User: The target is a tRNA-binding domain-containing protein from Metakinetoplastina, possibly just one domain of it.

Target sequence: MPSWVCLECEYGNEEGDTACAACEADRPTACQAVAAADDDDAYAHIHVGVVVECEDAPNTKLKRLKVNVGQGEPIPVVTAATNVKQGDHVVVACVGAEVKGETVTKTTVKGFPSQGMLCDAGMLGWVGGGAGAAVTLPESFAAGARPPSSRPRGNAA

Starting minibinder: SEEEEEEQEIMFLMRQMIMSMGAGEFRRKVRRAAAERGLPVDSDEDLIRAAMLYAVEEYYEPGLAERYGISAAIARRLSRRFRRLRQ

Co-folded model of the target and the binder:
Amino acid sequence: MPSWVCLECEYGNEEGDTACAACEADRPTACQAVAAADDDDAYAHIHVGVVVECEDAPNTKLKRLKVNVGQGEPIPVVTAATNVKQGDHVVVACVGAEVKGETVTKTTVKGFPSQGMLCDAGMLGWVGGGAGAAVTLPESFAAGARPPSSRPRGNAA
Amino acid sequence: SEEEEEEQEIMFLMRQMIMSMGAGEFRRKVRRAAAERGLPVDSDEDLIRAAMLYAVEEYYEPGLAERYGISAAIARRLSRRFRRLRQ
Repeated sequence: MPSWVCLECEYGNEEGDTACAACEADRPTACQAVAAADDDDAYAHIHVGVVVECEDAPNTKLKRLKVNVGQGEPIPVVTAATNVKQGDHVVVACVGAEVKGETVTKTTVKGFPSQGMLCDAGMLGWVGGGAGAAVTLPESFAAGARPPSSRPRGNAA
Repeated sequence: SEEEEEEQEIMFLMRQMIMSMGAGEFRRKVRRAAAERGLPVDSDEDLIRAAMLYAVEEYYEPGLAERYGISAAIARRLSRRFRRLRQ
């Protein structure tokens, strides 16, 4: 549904609020755009991914993943989730994603680069999420797709 | 260096918990767990050290948590990055 305004491009959406033609050109006052962070795409930089490699890290419960997020080569992702395996469809908050006031950045953990974080239900705003468990999705959600705004029917995490 | 790797790992865990539940709820859980264990949370460094321990124990075996969660130098640096946990 709403989303809004995209910069220059996209067109006037509404959301209760009307931006001008050139979306950004003017829209939303910068303050209002920021204050309406809920009008920004809450899932900007958050994509469905398919785990193509999954290795345990020694002496930790961390896993070292390579995840295809639909954009070229799979990216490295470190995760503390214990329920993930190769082939799973997951949700990745890639570099630049902002979740609850924190921005995902490139980092290195135990010598392994990480260019994203696996989302759990709390990061996606879903009700009823298990803490610490990565969200998994049915295979019908392709790498690169936008994640659903609520838990799909069935037992996806 | 080893201290830098430890700090990066702890910061990763704390950020993930804040992204999952929000800073306010994370702070409340940290304070509750610290009270149950008798850990101090009166100063910013004490609170951050308790948060480091909480986050590491949620994801690692307890013996590893002792190694990671008690560095005063790391707690001092992280207290500046996680100011919202104070309030």

What is the site like?

Expert: It spans strands and loops, plus a little helix. Hydrophobic target residues such as V78, V99, V109, M117 and M123 lie alongside charged K61, E102, K110 and D120. All structures and binding effects here are computed, not measured, and may be mistaken.

User: Binder M19, in the first helix, packs against target V99, E102, V104, M117 and M123. What does M19T do?

Expert: It is expected to hurt badly, so the starting design remains the baseline. No reliable pose emerges. Threonine is probably too short and polar to fill this largely hydrophobic patch.

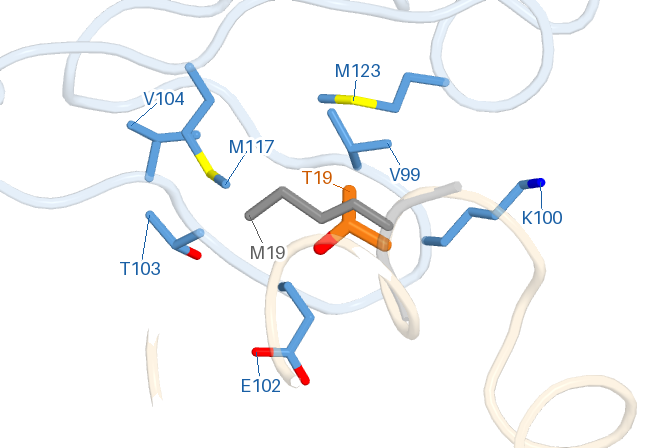
M19T overlaid on the baseline pose near target V99, V104, M117 and M123, with the old side chain gray, the new one orange and target residues blue. Each close-up shows one of several predicted models, with close polar atoms joined by dashes; the text goes by what most predictions agree on, which may be fewer bonds.

User: On the same helix, E9 lies against target L62 and forms a salt bridge with K110. What about E9Q?

Expert: The variant ranks lower. Glutamine only grazes target T60 and L62, and binder R15 loses a hydrogen bond to the target backbone. With the size nearly unchanged, the missing charge is the likely cause.

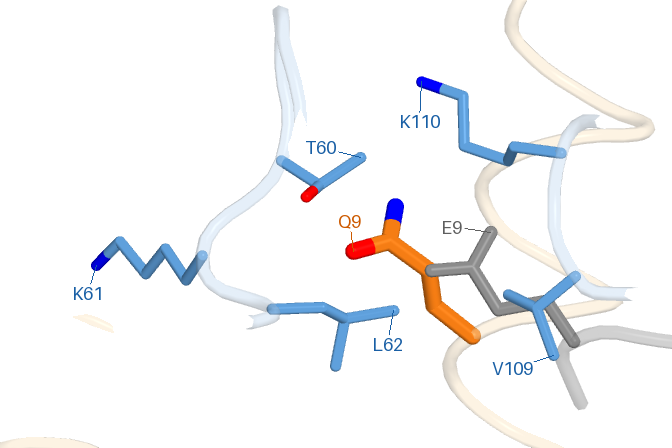
E9Q beside target T60, L62 and K110.

User: Binder E61, in a loop, makes a salt bridge with target K61. And E61W?

Expert: The ranking is essentially unchanged, and the baseline stays. Tryptophan hardly reaches the lysine, while binder E9 and Y60 gain hydrogen bonds to target T60, perhaps offsetting the lost bridge.

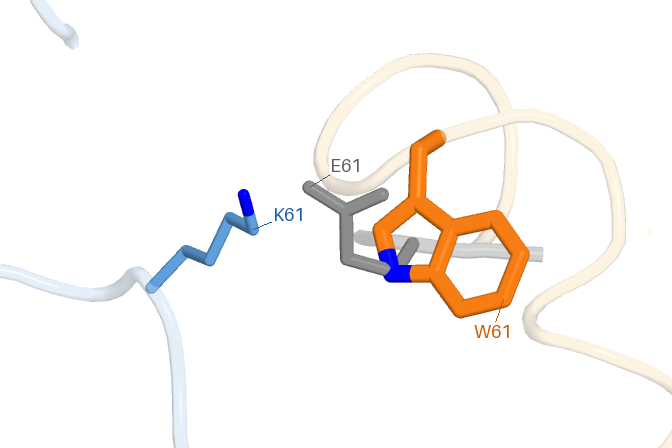
E61W beside target K61.

User: Consider R15I/I18V/M19L/Y59F. Binder R15 bonds to target E102 and the T103 backbone, I18 leans on E102, M19 fills its patch, and Y59, in the third helix, touches target A80.

Expert: This is expected to be a weaker binder. The pose shifts: I15 meets target M117, V18 has no stable contact, and L19 keeps only V99 and M123. F59 packs on target L62 and A80 and bonds backbone to backbone with K61, but binder S20 loses its hydrogen bonds to K100 and D120. No single substitution can be blamed.

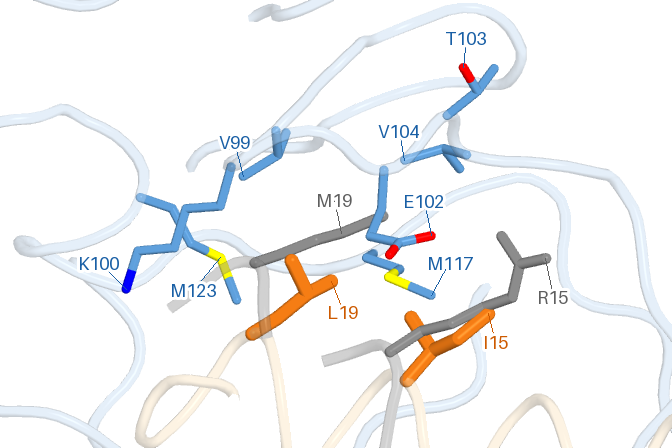
M19L and R15I among target V99, E102, M117 and M123.

User: What if E61Y replaces that loop's salt bridge to target K61?

Expert: It is expected to help, and becomes the baseline. Tyrosine packs against the lysine, and binder E9 and Y60 hydrogen-bond to target T60. Tryptophan gains those bonds too, so the closer packing may be the difference.

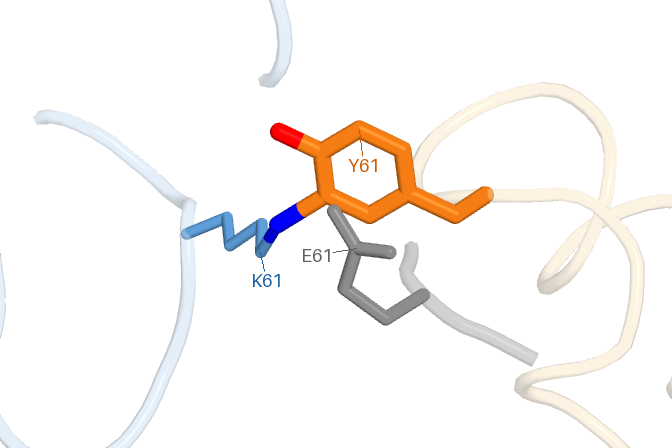
E61Y beside target K61, with the earlier binder overlaid on the new pose.

User: Binder F12, in the first helix, nestles among target L62, V78, T79, V109 and M117. How does F12Y fare?

Expert: It ranks lower. Tyrosine hydrogen-bonds to the target V78 backbone and packs on T107, V109 and M117, but contact with L62 and both bonds to T60 disappear. Accommodating the hydroxyl may disturb the surrounding fit in this design.

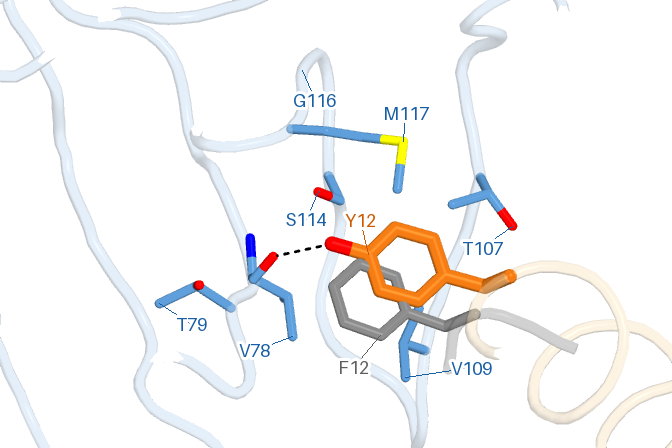
F12Y among target V78, T107, V109 and M117.

User: R15 still has its salt bridge with target E102. What happens with R15V?

Expert: It is expected to hurt. Valine touches target M117, and binder F12 slips off L62. Although binder R81 picks up a bridge to E102, position 15 seems to need a side chain that can bond there itself.

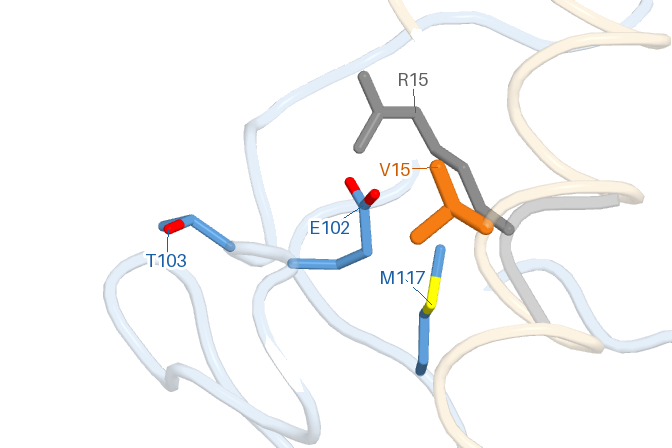
R15V near target E102, T103 and M117.

User: Binder Q8, early in the first helix, only brushes target T108, V109 and K110. What about Q8N?

Expert: That variant ranks far lower. Asparagine grazes target T107, binder E9 loses its bond to T60, and both E9 and F12 leave L62. The helix may sit differently, though Q8's faint contacts don't explain so large a drop.

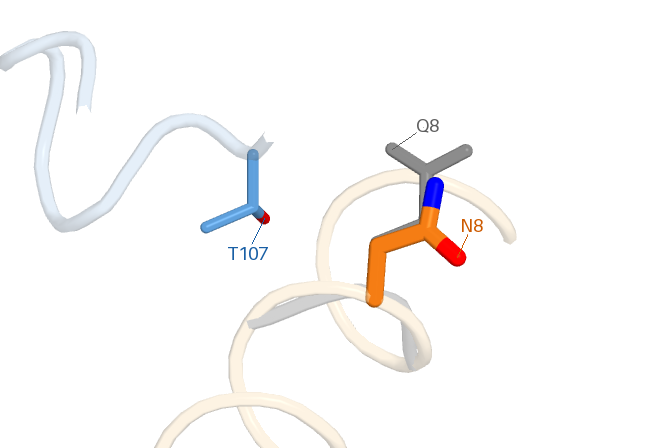
Q8N near target T107, with the earlier binder overlaid on the new pose.

User: And Q8E, at that same lightly touching position?

Expert: It ranks about level, so it is not kept. Glutamate hydrogen-bonds to the target K110 backbone, which apparently adds little.

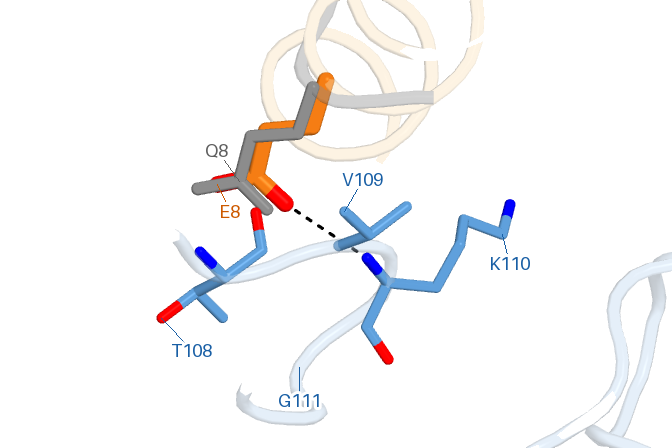
Q8E beside target T108, V109 and K110.

User: Take Q8E/R15Q/Y59R/S79V. Binder Q8 skims the target, R15 pairs with target E102, Y59 rests on target A80, and S79, in the fifth helix, has no stable contact.

Expert: This is expected to be a stronger binder, and all four enter the baseline. E8 bonds to the target K110 backbone, while Q15 bonds to the T103 backbone and packs on M117. R59 skims target A80, D120 and G132, V79 stays clear, and binder Q16 gains a hydrogen bond to D120. Glutamine's mix of packing and bonding may contribute, but the credit cannot be assigned.

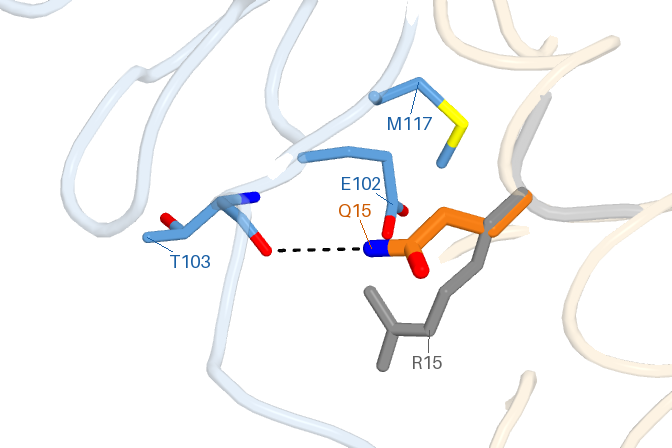
R15Q near target E102, T103 and M117.

User: In this baseline, F12 still contacts target L62, V78, T79, V109 and M117. What does F12Y do here?

Expert: It makes little difference, and F12 stays. Tyrosine now bonds to the target A80 backbone and keeps L62, T79, V109 and M117. Whether the hydroxyl fits seems to depend on the rest of the binder.

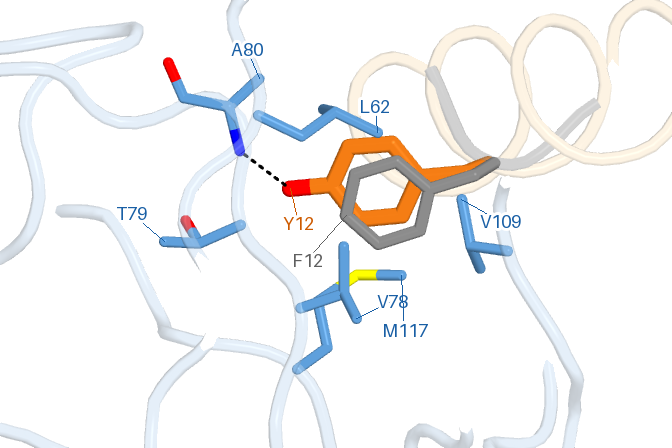
F12Y among target L62, T79, A80, V109 and M117.

User: Binder E8 holds the target K110 backbone by a hydrogen bond. What about E8N?

Expert: The ranking holds roughly steady, and E8 remains. Asparagine just brushes target T108, binder E5 leaves K110, and F12 leaves L62. The contacts don't show why asparagine is tolerated here but so costly earlier.

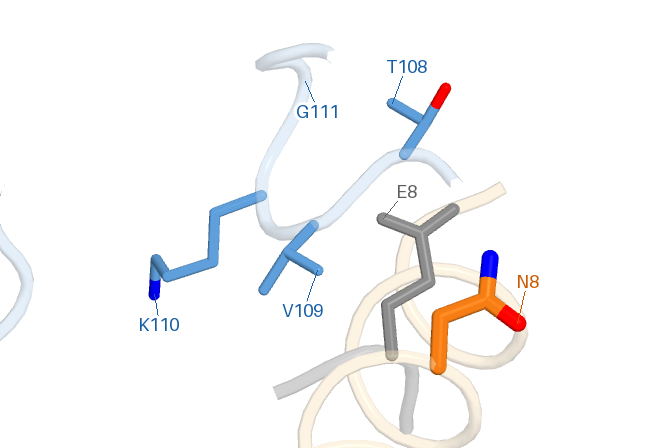
E8N beside target T108, V109 and K110.

User: Binder Y61 packs against target K61. How does Y61P do?

Expert: It ranks higher and becomes the baseline. Proline has no lasting target contact, but binder L64 now packs on target K61, and Q16 on M123. Its ring restricts the backbone, which may hold the loop in a useful shape.

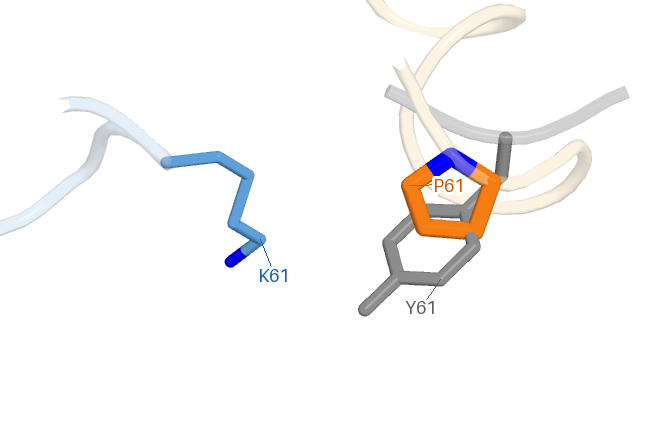
Y61P near target K61.

User: Binder Q15 now hydrogen-bonds to target E102 and the T103 backbone, and packs on E102 and M117. And Q15Y?

Expert: It is expected to hurt. Tyrosine retains only the packing on E102, binder Q16 leaves target M123, and binder R81 loses its bridge to E102. The bulky ring probably cannot reproduce glutamine's bonding geometry.

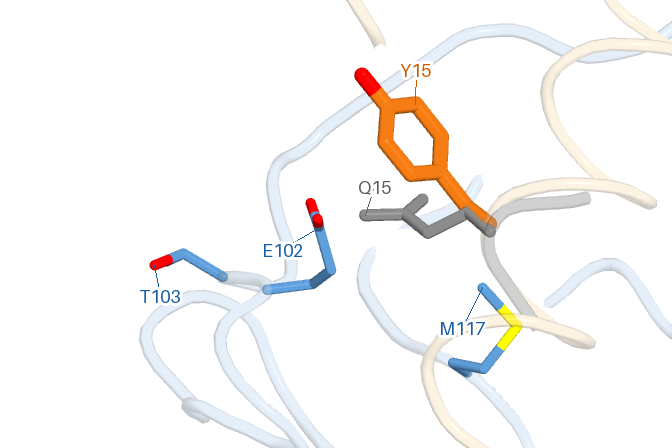
Q15Y near target E102, T103 and M117.

User: What about F12D/Q15V/I18L/R84Q? Binder F12 sits among target V78, T79, V109 and M117, Q15 and I18 meet E102, and R84, in a loop, bonds to the target G101 backbone.

Expert: This is expected to be a much weaker binder, with no dependable pose. Burying aspartate among hydrophobic residues is a plausible cause, and valine at 15 ranks lower earlier, but these effects cannot be separated.

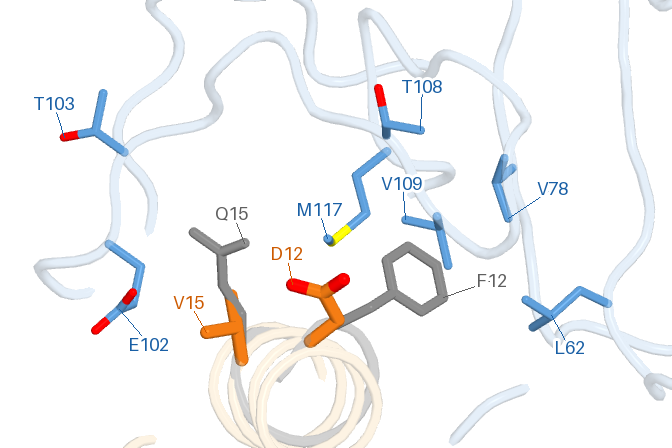
F12D and Q15V overlaid on the baseline pose near target V78, E102, V109 and M117.

User: Which design comes out best, and what does this target want?

Expert: The best carries Q8E/R15Q/Y59R/Y61P/S79V. It ranks far above the start, with a confidently predicted interface.

Its sequence: SEEEEEEEEIMFLMQQMIMSMGAGEFRRKVRRAAAERGLPVDSDEDLIRAAMLYAVEERYPPGLAERYGISAAIARRLVRRFRRLRQ

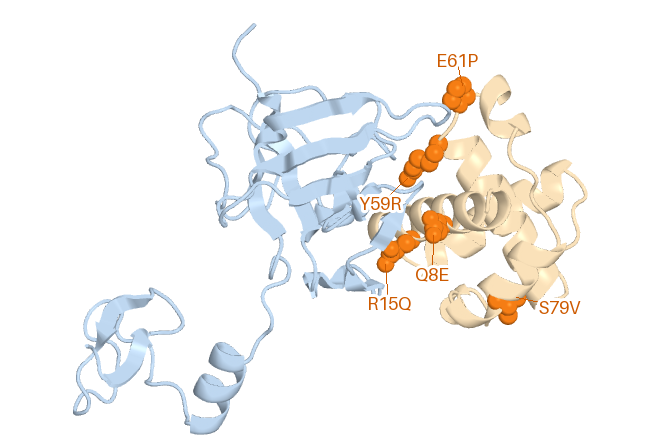
The final complex, with the target pale blue, the binder pale orange and side chains that differ from the start as orange spheres.

The predictions favor a first helix with two hydrophobic anchors: phenylalanine at 12 against target V78, V109 and M117, and a long, flexible methionine at 19 against V99, V104, M117 and M123. Around them, they favor a negative charge at binder 9 for target K110, and a long polar side chain at 15 for E102 and T103. Binder Q16 and S20 bond to target D120, while R81 and R84 hold E102 and G101, though none is varied alone. At binder 61, proline does best, apparently through loop shape.

They disfavor threonine at 19, neutralizing 9, valine or tyrosine at 15, and probably a charge at 12. Tyrosine at 12 and asparagine at 8 are neutral at best and costly in an earlier baseline.